# Fitting a minibinder to the strands and loops of a DUF695 protein

The surface this binder covered on its target, a DUF695 domain-containing protein from Sphingomonas, offered exposed strands, a partly hydrophobic patch beside a helix, and loops rich in acidic and small polar residues. The 74-residue minibinder laid its first strand along one of the target's strands and its first helix across the loops.

Target sequence: MSASEPIGIPYDGTAPESIDPWSRLIFDTLSPWPIAQAGTWTRWDPGYLLLQIDTSGDAKIEPIFIDSADSGLTVMFGHWEDTLPHMETSSTDEDAAVAAAQVERLVEQWLGGDLRTAVYYRADGEWCGSIAIEGHDAGLQLRHAAAELRDFSPVRVELRSPARKDWEEIAIPPEWLTPSG

Starting binder: RERSYRFRSADDEDLFIIYDLDSGRSIVVTREEKREIRAAYREFRRENADDPDSSLIDFVTFAEEYLREHGLSR

Predicted structure:
């Protein structure tokens, strides 16, 4: 047999002993969320879960992935990711509830168009960085991120959103690559 | 409050800048380090919940010391 690639095993909640205790909490906490109910759960070694949520319709839109690896909850969309919770609580049960709520909010904002991702490219077309962009001060966020990525000399940024048919592209002015005080 | 930037290193590895908006400080970590340190930070905060000085330690400050203690400083 060739070196096998890892594959996820479908998970429907009936074998909680096959996943770690944190992942059991995550499954129980996210299962009532209607978006999760439309998704597909798989389990992976050493015992974490991956939830895949397909965004039907527009061909540009990558799936959303949410995983419970390493006692955290990582959400991935639009070529960007974050691991929640940022802040702990007094118990693991409450940590799971907070992390799930944060992920639900991010995914709902992403699907609703209130949150976009900014994907930065170098002159040779190579990707060099991504960040989530909130709607209320997008211009400042785009400029600030360009400055953080200045060592890669980004020349273009693409604003991704599943709520838009065409994604906005912005040529990066050279002055964005210098931090302003 | 934190922002996470995903980028690709010269070694074709995904790296992350975790930026603390209050302090203006940041740290660069791999995906594995980000997940490991986040879990350790959560445990540290829980263990020291009664210490007001510990409540002031932000993720970036914790992550710098964590990497140093594990011989992973950059």
């Amino acid at each position: 047999m060739s070196a096998s690639e890892p594959i996820g095993i479908p998970y429907d909640g009936t074998a909680p002993e096959s996943i770690d205790p944190w992942s059991r909490l995550i499954f129980d906490t996210l299962s009532p969320w209607p978006i999760a109910q439309a998704g597909t759960w798989t389990r992976w070694d050493p015992g974490y879960l991956l939830l895949q949520i397909d965004t039907s319709g527009d061909a540009k839109i990558e799936p959303i992935f949410i995983d419970s690896a390493d006692s955290g909850l990582t959400v991935m969309f639009g070529h960007w990711e974050d691991t929640l919770p940022h802040m702990e609580t007094s118990s693991t049960d409450e940590d799971a509830a907070v992390a799930a709520a944060q992920v639900e909010r991010l995914v709902e904002q992403w699907l609703g168009g209130d949150l976009r991702t900014a994907v930065y490219y170098r002159a040779d077309g190579e990707w060099c960085g991504s960040i989530a962009i909130e709607g209320h001060d997008a211009g400042l966020q785009l400029r600030h991120a360009a400055a953080e990525l200045r060592d890669f000399s980004p020349v273009r940024v693409e604003l991704r959103s599943p709520a838009r048919k065409d994604w906005e592209e912005i040529a990066i002015p050279p002055e964005w690559l210098t931090p302003s005080g | 409050r934190e922002r996470s930037y995903r980028f690709r290193s010269a070694d074709d590895e995904d790296l992350f800048i975790i930026y603390d908006l209050d302090s203006g400080r940041s740290i660069v970590v791999t995906r594995e380090e980000k997940r490991e340190i986040r879990a350790a930070y959560r445990e540290f905060r829980r263990e020291n919940a009664d210490d007001p000085d510990s409540s002031l330690i932000d993720f970036v400050t914790f992550a710098e010391e964590y990497l140093r203690e594990h011989g992973l400083s950059r």

All structures and binding changes here came from a computational model, and none was measured. Each candidate was made from the best design so far, called the reference, and compared with it. Edits carried forward only when a candidate became the new reference.

## The first strand and its neighbours

For R1M+S4F, the model expected binding to fall. The binder's Arg1 had formed a salt bridge with target Glu134, while Ser4, in the first strand, made a backbone hydrogen bond to target Trp80. The candidate could not be placed reliably, so the lost charge and the added bulk both remained possible causes.

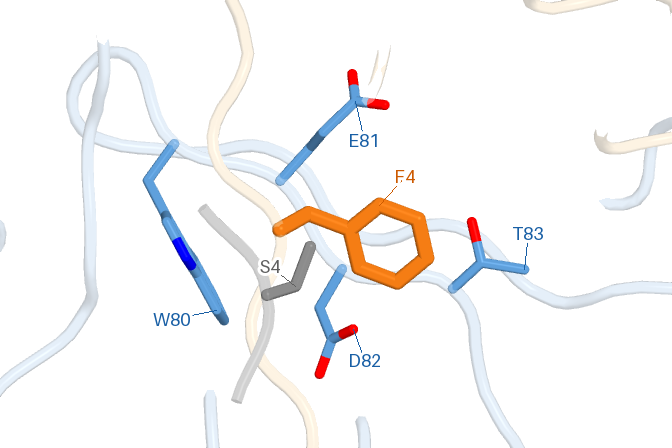
S4F beside target Trp80, Glu81, Asp82 and Thr83, with the old side chain gray, the new one orange and target residues blue. Dashes in these pictures mark polar contacts in a single prediction; the text follows the consensus of the predictions, so the two can differ.

Next came Y5L+R6K, and the predicted call was much stronger binding. The binder's Tyr5 had rested against target Ile131, Ala145 and Glu148, whereas Leu5 met Ser130, Ile131 and Leu149. Lys6 gave up arginine's bonds to target His79 for contact with Trp80 and a salt bridge to Glu81, keeping the Trp127 contact and the backbone pairing with Ser130.

Leucine may have suited the hydrophobic patch better, and lysine the nearby acid, but their contributions could not be separated. Although binder Lys34 lost its own bridge to Glu81, this candidate became the reference.

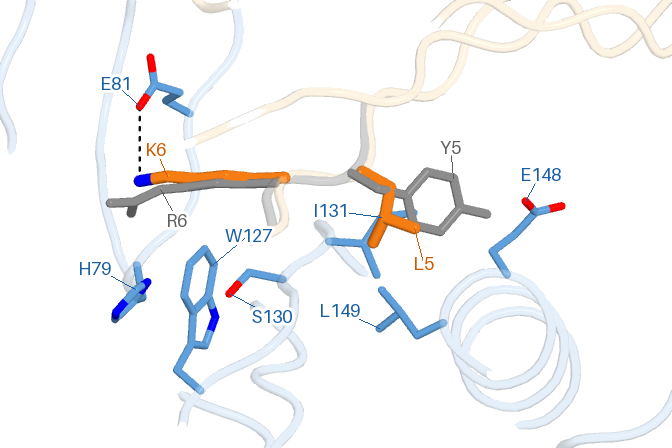
Y5L+R6K among target His79, Glu81, Trp127, Ser130, Ile131, Glu148 and Leu149.

L5K+R38Q+R45F was expected to weaken binding greatly. It put a charge where binder Leu5 had met hydrophobic side chains, and took charges from the helix, where Arg45 had paired with target Glu88 and Arg38 only grazed the surface. No dependable complex emerged. Burying lysine is usually costly, though the helix edits may also have hurt.

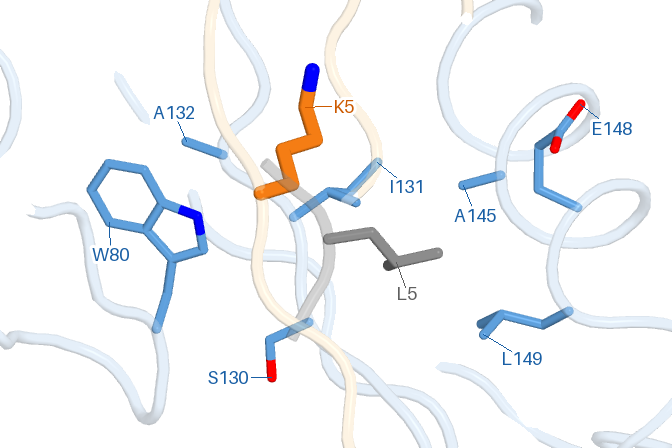
L5K near target Ile131, Ala145, Glu148 and Leu149.

The L5F+R8E+R31M variant, modelled with the target, was seemingly a far weaker binder. Binder Arg8 had lain against target Trp127, and Arg31 in the helix had bridged to target Glu81. A larger side chain at position 5 or less positive charge facing an acidic surface could explain the drop, but the model settled on no clear arrangement.

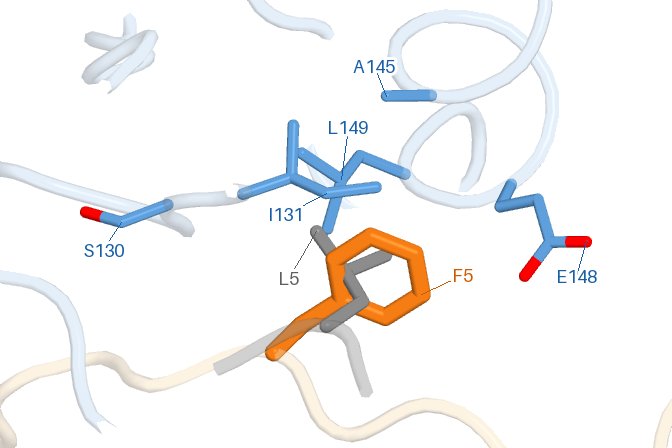
L5F beside target Ser130, Ile131, Ala145, Glu148 and Leu149.

Following S4V+R45K, the complex was predicted to be more stable. Binder Val4 kept the backbone bond to target Trp80 and added contact with Asp82. Lys45 preserved the salt bridge to target Glu88, and binder Lys34 regained a hydrogen bond to target Thr83. Valine favors strands and adds modest bulk, a plausible benefit, though it was not tested alone. Both edits entered the reference.

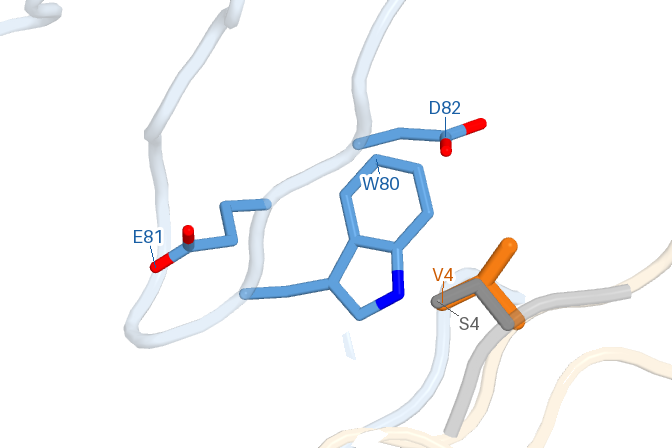
S4V next to target Trp80, Glu81 and Asp82.

## The helix across the acidic loops

In this binder, E32A+A39R did not appreciably alter predicted binding. Helix position 32 had no lasting target contact with either side chain. Binder Ala39 had only brushed target Asp70, while Arg39 hydrogen-bonded to its backbone and leaned on Ser71. The added contacts brought no evident gain, and the reference stayed.

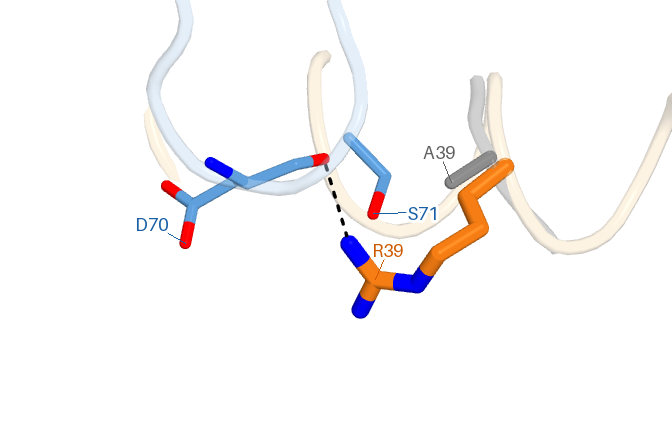
A39R alongside target Asp70 and Ser71.

For E2D+R46S, the model expected binding to fall sharply. Binder position 2 touched target His86 before and after. Arg46, however, had bonded to the backbone of target Thr89 and Ser91 and formed a salt bridge with Asp95, whereas Ser46 scarcely reached Ser90. Binder Lys45 also lost target Glu88, suggesting that this end of the helix had loosened.

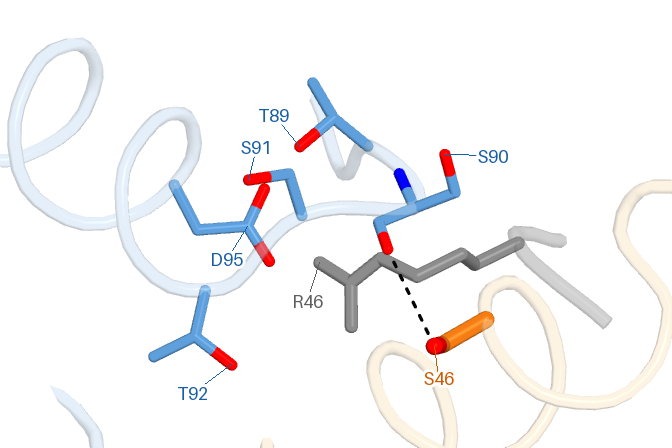
R46S with target Thr89, Ser90, Ser91, Thr92 and Asp95.

The predicted call on R38L+R46V was reduced binding. Binder position 38 shifted its contact from target His86 to Pro85, and Val46 only skimmed target Ser90. Valine has neither arginine's reach nor its side-chain hydrogen-bond donors, which probably mattered beside this polar loop. Binder Lys45 again let go of target Glu88, while Lys34 traded target Thr83 for a salt bridge to Asp82.

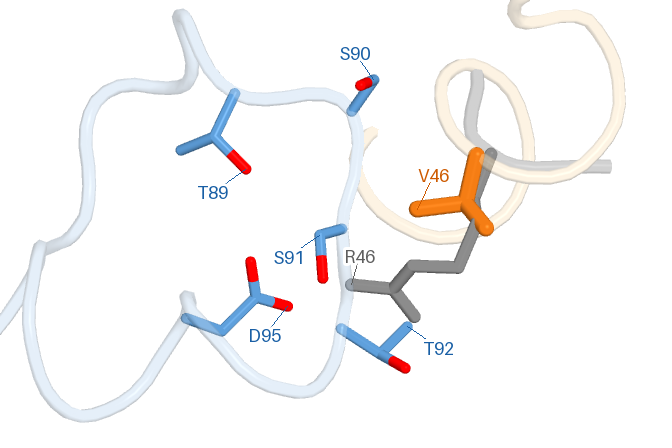
R46V facing target Thr89, Ser90, Ser91, Thr92 and Asp95.

R31Y+R46Y was expected to weaken binding. Binder Tyr46 did reach the target, lying against Ser90 and Ser91 and hydrogen-bonding to Thr92 and Asp95, but it could not supply a salt bridge. Tyr31 lost the bridge to target Glu81, and binder Arg35 lost its links to target Asp67 and Thr74. Neutral contacts seemed a poor substitute for charge pairing here.

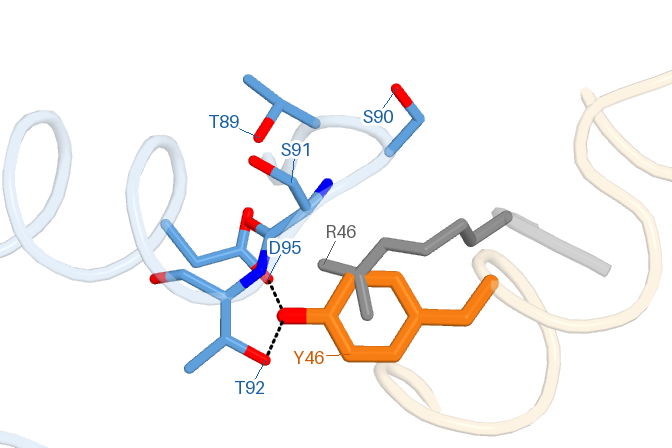
R46Y near target Thr89, Ser90, Ser91, Thr92 and Asp95.

## Around the target's tryptophans

Modelled with the target, the V4F+R8F variant appeared to be a much weaker binder. Binder Val4 had fitted against target Asp82, and Arg8 had covered target Trp127 while pairing backbones with Cys128. The candidate's placement was uncertain, as with the earlier phenylalanine at position 4. The ring may have been too large there, though it had a companion edit each time.

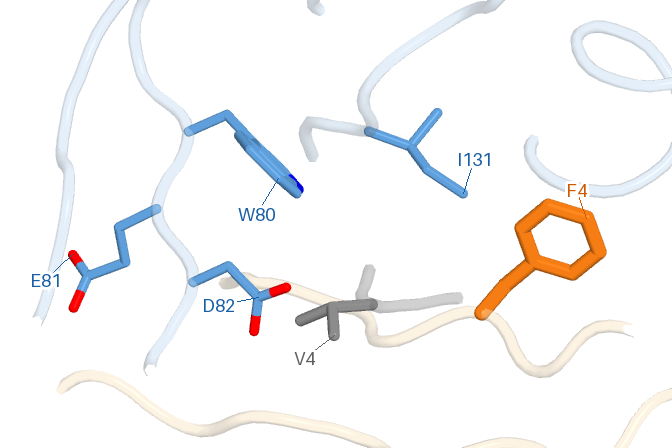
V4F, laid onto the earlier design's pose, with target Trp80, Glu81, Asp82 and Ile131.

Following D14I+K34S+T61I, the modelled complex was more stable. In the binder's second strand, Ile14 settled against target Trp127, which Asp14 had hardly reached. Ser34 dropped the hydrogen bond to target Thr83, and position 61, in the third helix, made no sustained contact either way.

Elsewhere, binder Tyr19, Leu21 and Arg35 gained contact with target Ile131, His144 and Thr83, respectively. A hydrophobic partner for the tryptophan ring was an appealing explanation, but no edit was isolated. All three passed into the reference.

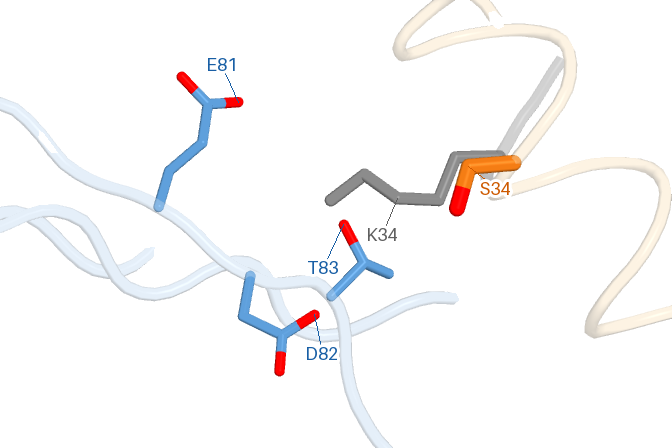
K34S beside target Glu81, Asp82 and Thr83.

## The surface from target Asp70 to His86

In this binder, E2L+D20N+A39R left computed binding about the same. Leu2 made fuller contact with target His86 than glutamate had, Arg39 again reached target Asp70 and Ser71, and position 20 stayed out of the interface. The contacts just gained by binder Tyr19, Leu21 and Arg35 disappeared, so gains and losses may have cancelled.

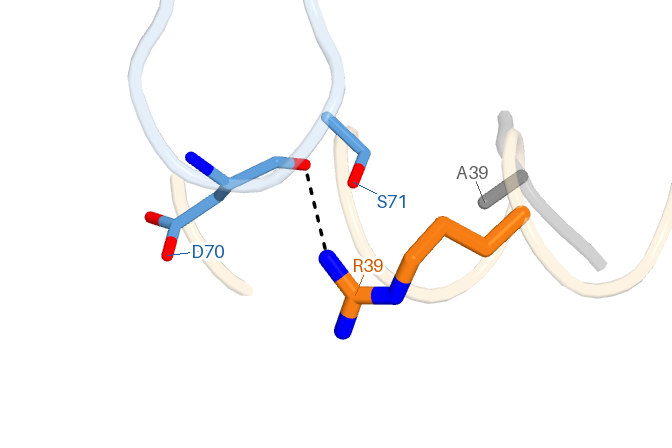
A39R near target Asp70 and Ser71.

For E2L+D51S, the model expected binding to hold. Binder Leu2 again rested on target His86, while loop position 51 had no regular partner before or after. Binder Arg38 picked up target Asp82 and Thr83, but the same Tyr19, Leu21 and Arg35 contacts were lost. The interface seemed to have rearranged without net benefit.

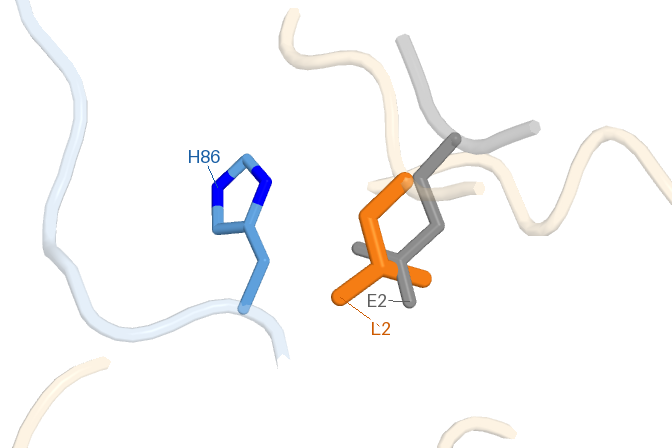
E2L next to target His86.

With A39R+I57T, the predicted call was essentially no change in binding. Binder Arg39 once more bonded to the backbone of target Asp70 and touched Ser71, and loop position 57 remained unengaged. No other contacts shifted, which suggested that this bond was worth little, perhaps because water could satisfy the same groups.

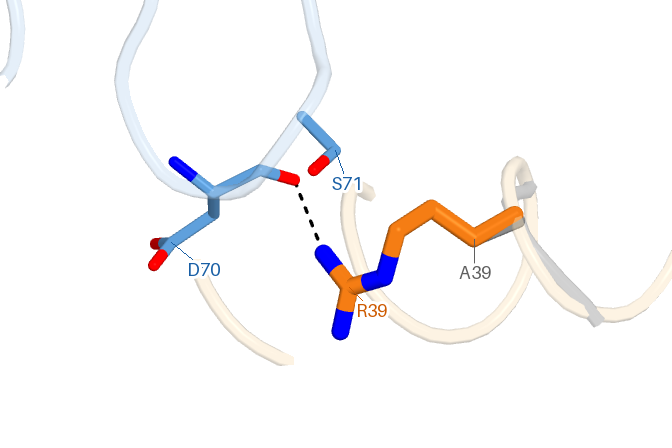
A39R with target Asp70 and Ser71.

V4I+K6A+R8F was expected to weaken binding severely. All three edits fell in the binder's first strand. Alanine removed the side chain that had bridged to target Glu81 and lain against Trp80 and Trp127, phenylalanine replaced another partner of Trp127, and isoleucine added bulk near Asp82. Without a trustworthy structure, the damage could not be apportioned.

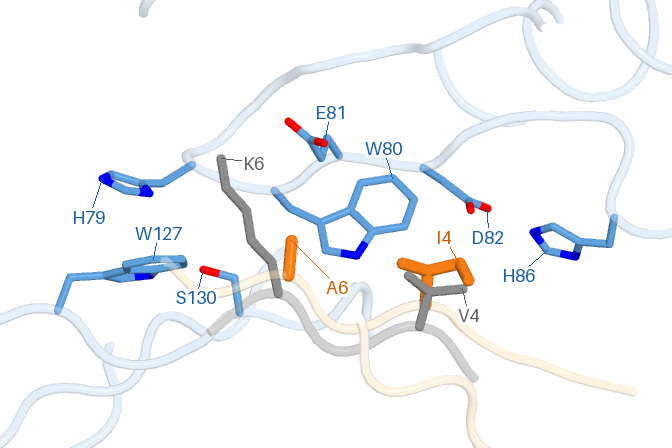
V4I+K6A among target His79, Trp80, Glu81, Asp82, Trp127 and Ser130.

The T30N+E36L+S55L variant, modelled in the complex, was seemingly no different as a binder. Leu36 gave the first helix a new contact with target Asp70, while binder positions 30 and 55 stayed uninvolved. Binder Tyr19 traded target Ile131 for a hydrogen bond to Glu148, Leu21 left target His144, and Arg38 lost its hydrogen bond to target His86, possibly offsetting any gain.

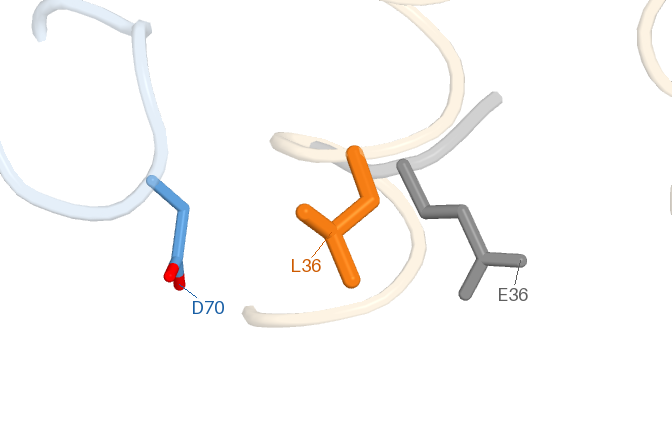
E36L beside target Asp70.

Following K6Y+R35V+R42L, the complex was predicted to be far less stable. Each edit removed a positive binder residue from an acidic site on the target: Lys6 from Glu81, Arg35 from Asp67 and Asp70, and Arg42 from Asp95. Losing those salt bridges together was a likely cause, although the model found no convincing placement to examine.

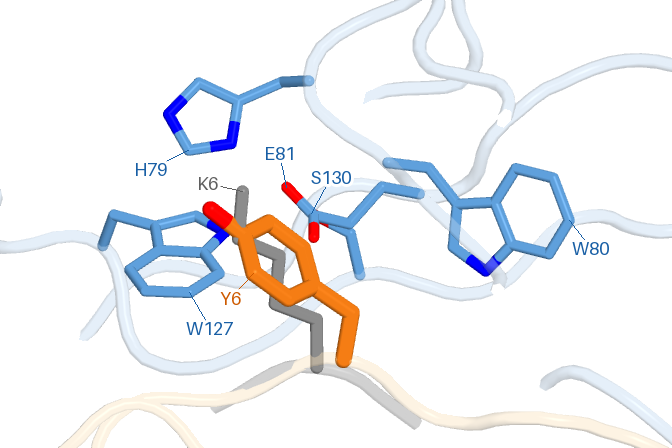
K6Y near target His79, Trp80, Glu81, Trp127 and Ser130.

In this binder, E2L+D53E made no real difference to predicted binding. Leu2 met target His86, and position 53, in the second helix, had no persistent contact as either acid. Binder Arg38 gained target Asp82 and Thr83 as Tyr19, Leu21 and Arg35 lost contacts, repeating the exchange seen with E2L+D51S.

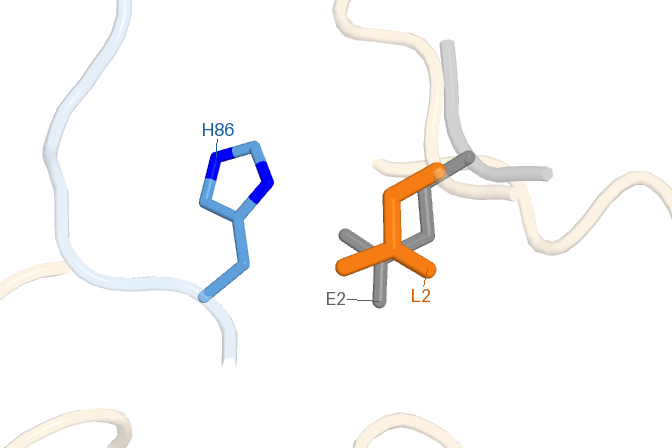
E2L alongside target His86.

## The interface as a whole

The best design carried S4V+Y5L+R6K+D14I+K34S+R45K+T61I. It was predicted to bind far better than the starting binder, and its interface was modelled with confidence.

Final binder: RERVLKFRSADDEILFIIYDLDSGRSIVVTREESREIRAAYREFKRENADDPDSSLIDFVIFAEEYLREHGLSR

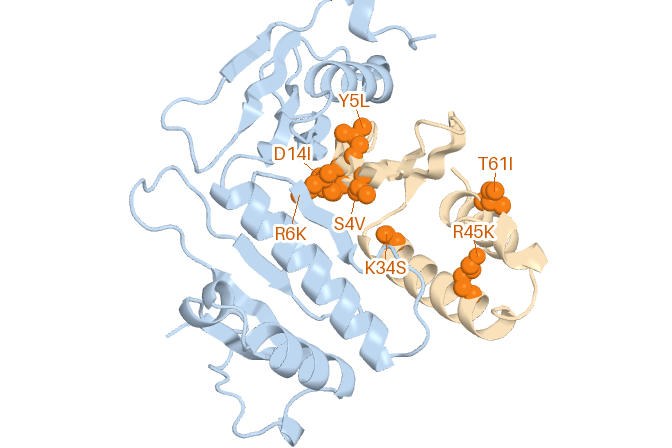
The whole final complex, with the target pale blue, the binder pale orange and side chains that differ from the start as orange spheres.

The predictions favored a first strand paired with the backbone of target Cys128 and Ser130, carrying moderately sized hydrophobic side chains: Val4 by target Asp82 and Leu5 against target Ile131 and Leu149. They also favored binder Lys6 reaching target Glu81, with Arg8 and Ile14 joining it around target Trp127. These preferences were inferred from grouped edits. Binder Arg3, Phe7, Phe16 and Tyr19 also made contacts but were never varied.

Along the helix, the predictions favored long, positive side chains facing the target's acids: Arg31 for Glu81, Arg35 for Asp67 and Asp70, and Arg42 and Arg46 for Asp95. Every candidate that replaced Arg46 fared worse, whereas Lys34 could be spared and position 45 accepted lysine. Extra contacts at binder positions 2, 36 and 39 brought no net predicted gain. The changes to avoid, as far as combined edits could show, were phenylalanine at position 4, charge or an aromatic ring at 5, and loss of positive charge at 6, at 8 or at the helix arginines paired with the target's acids.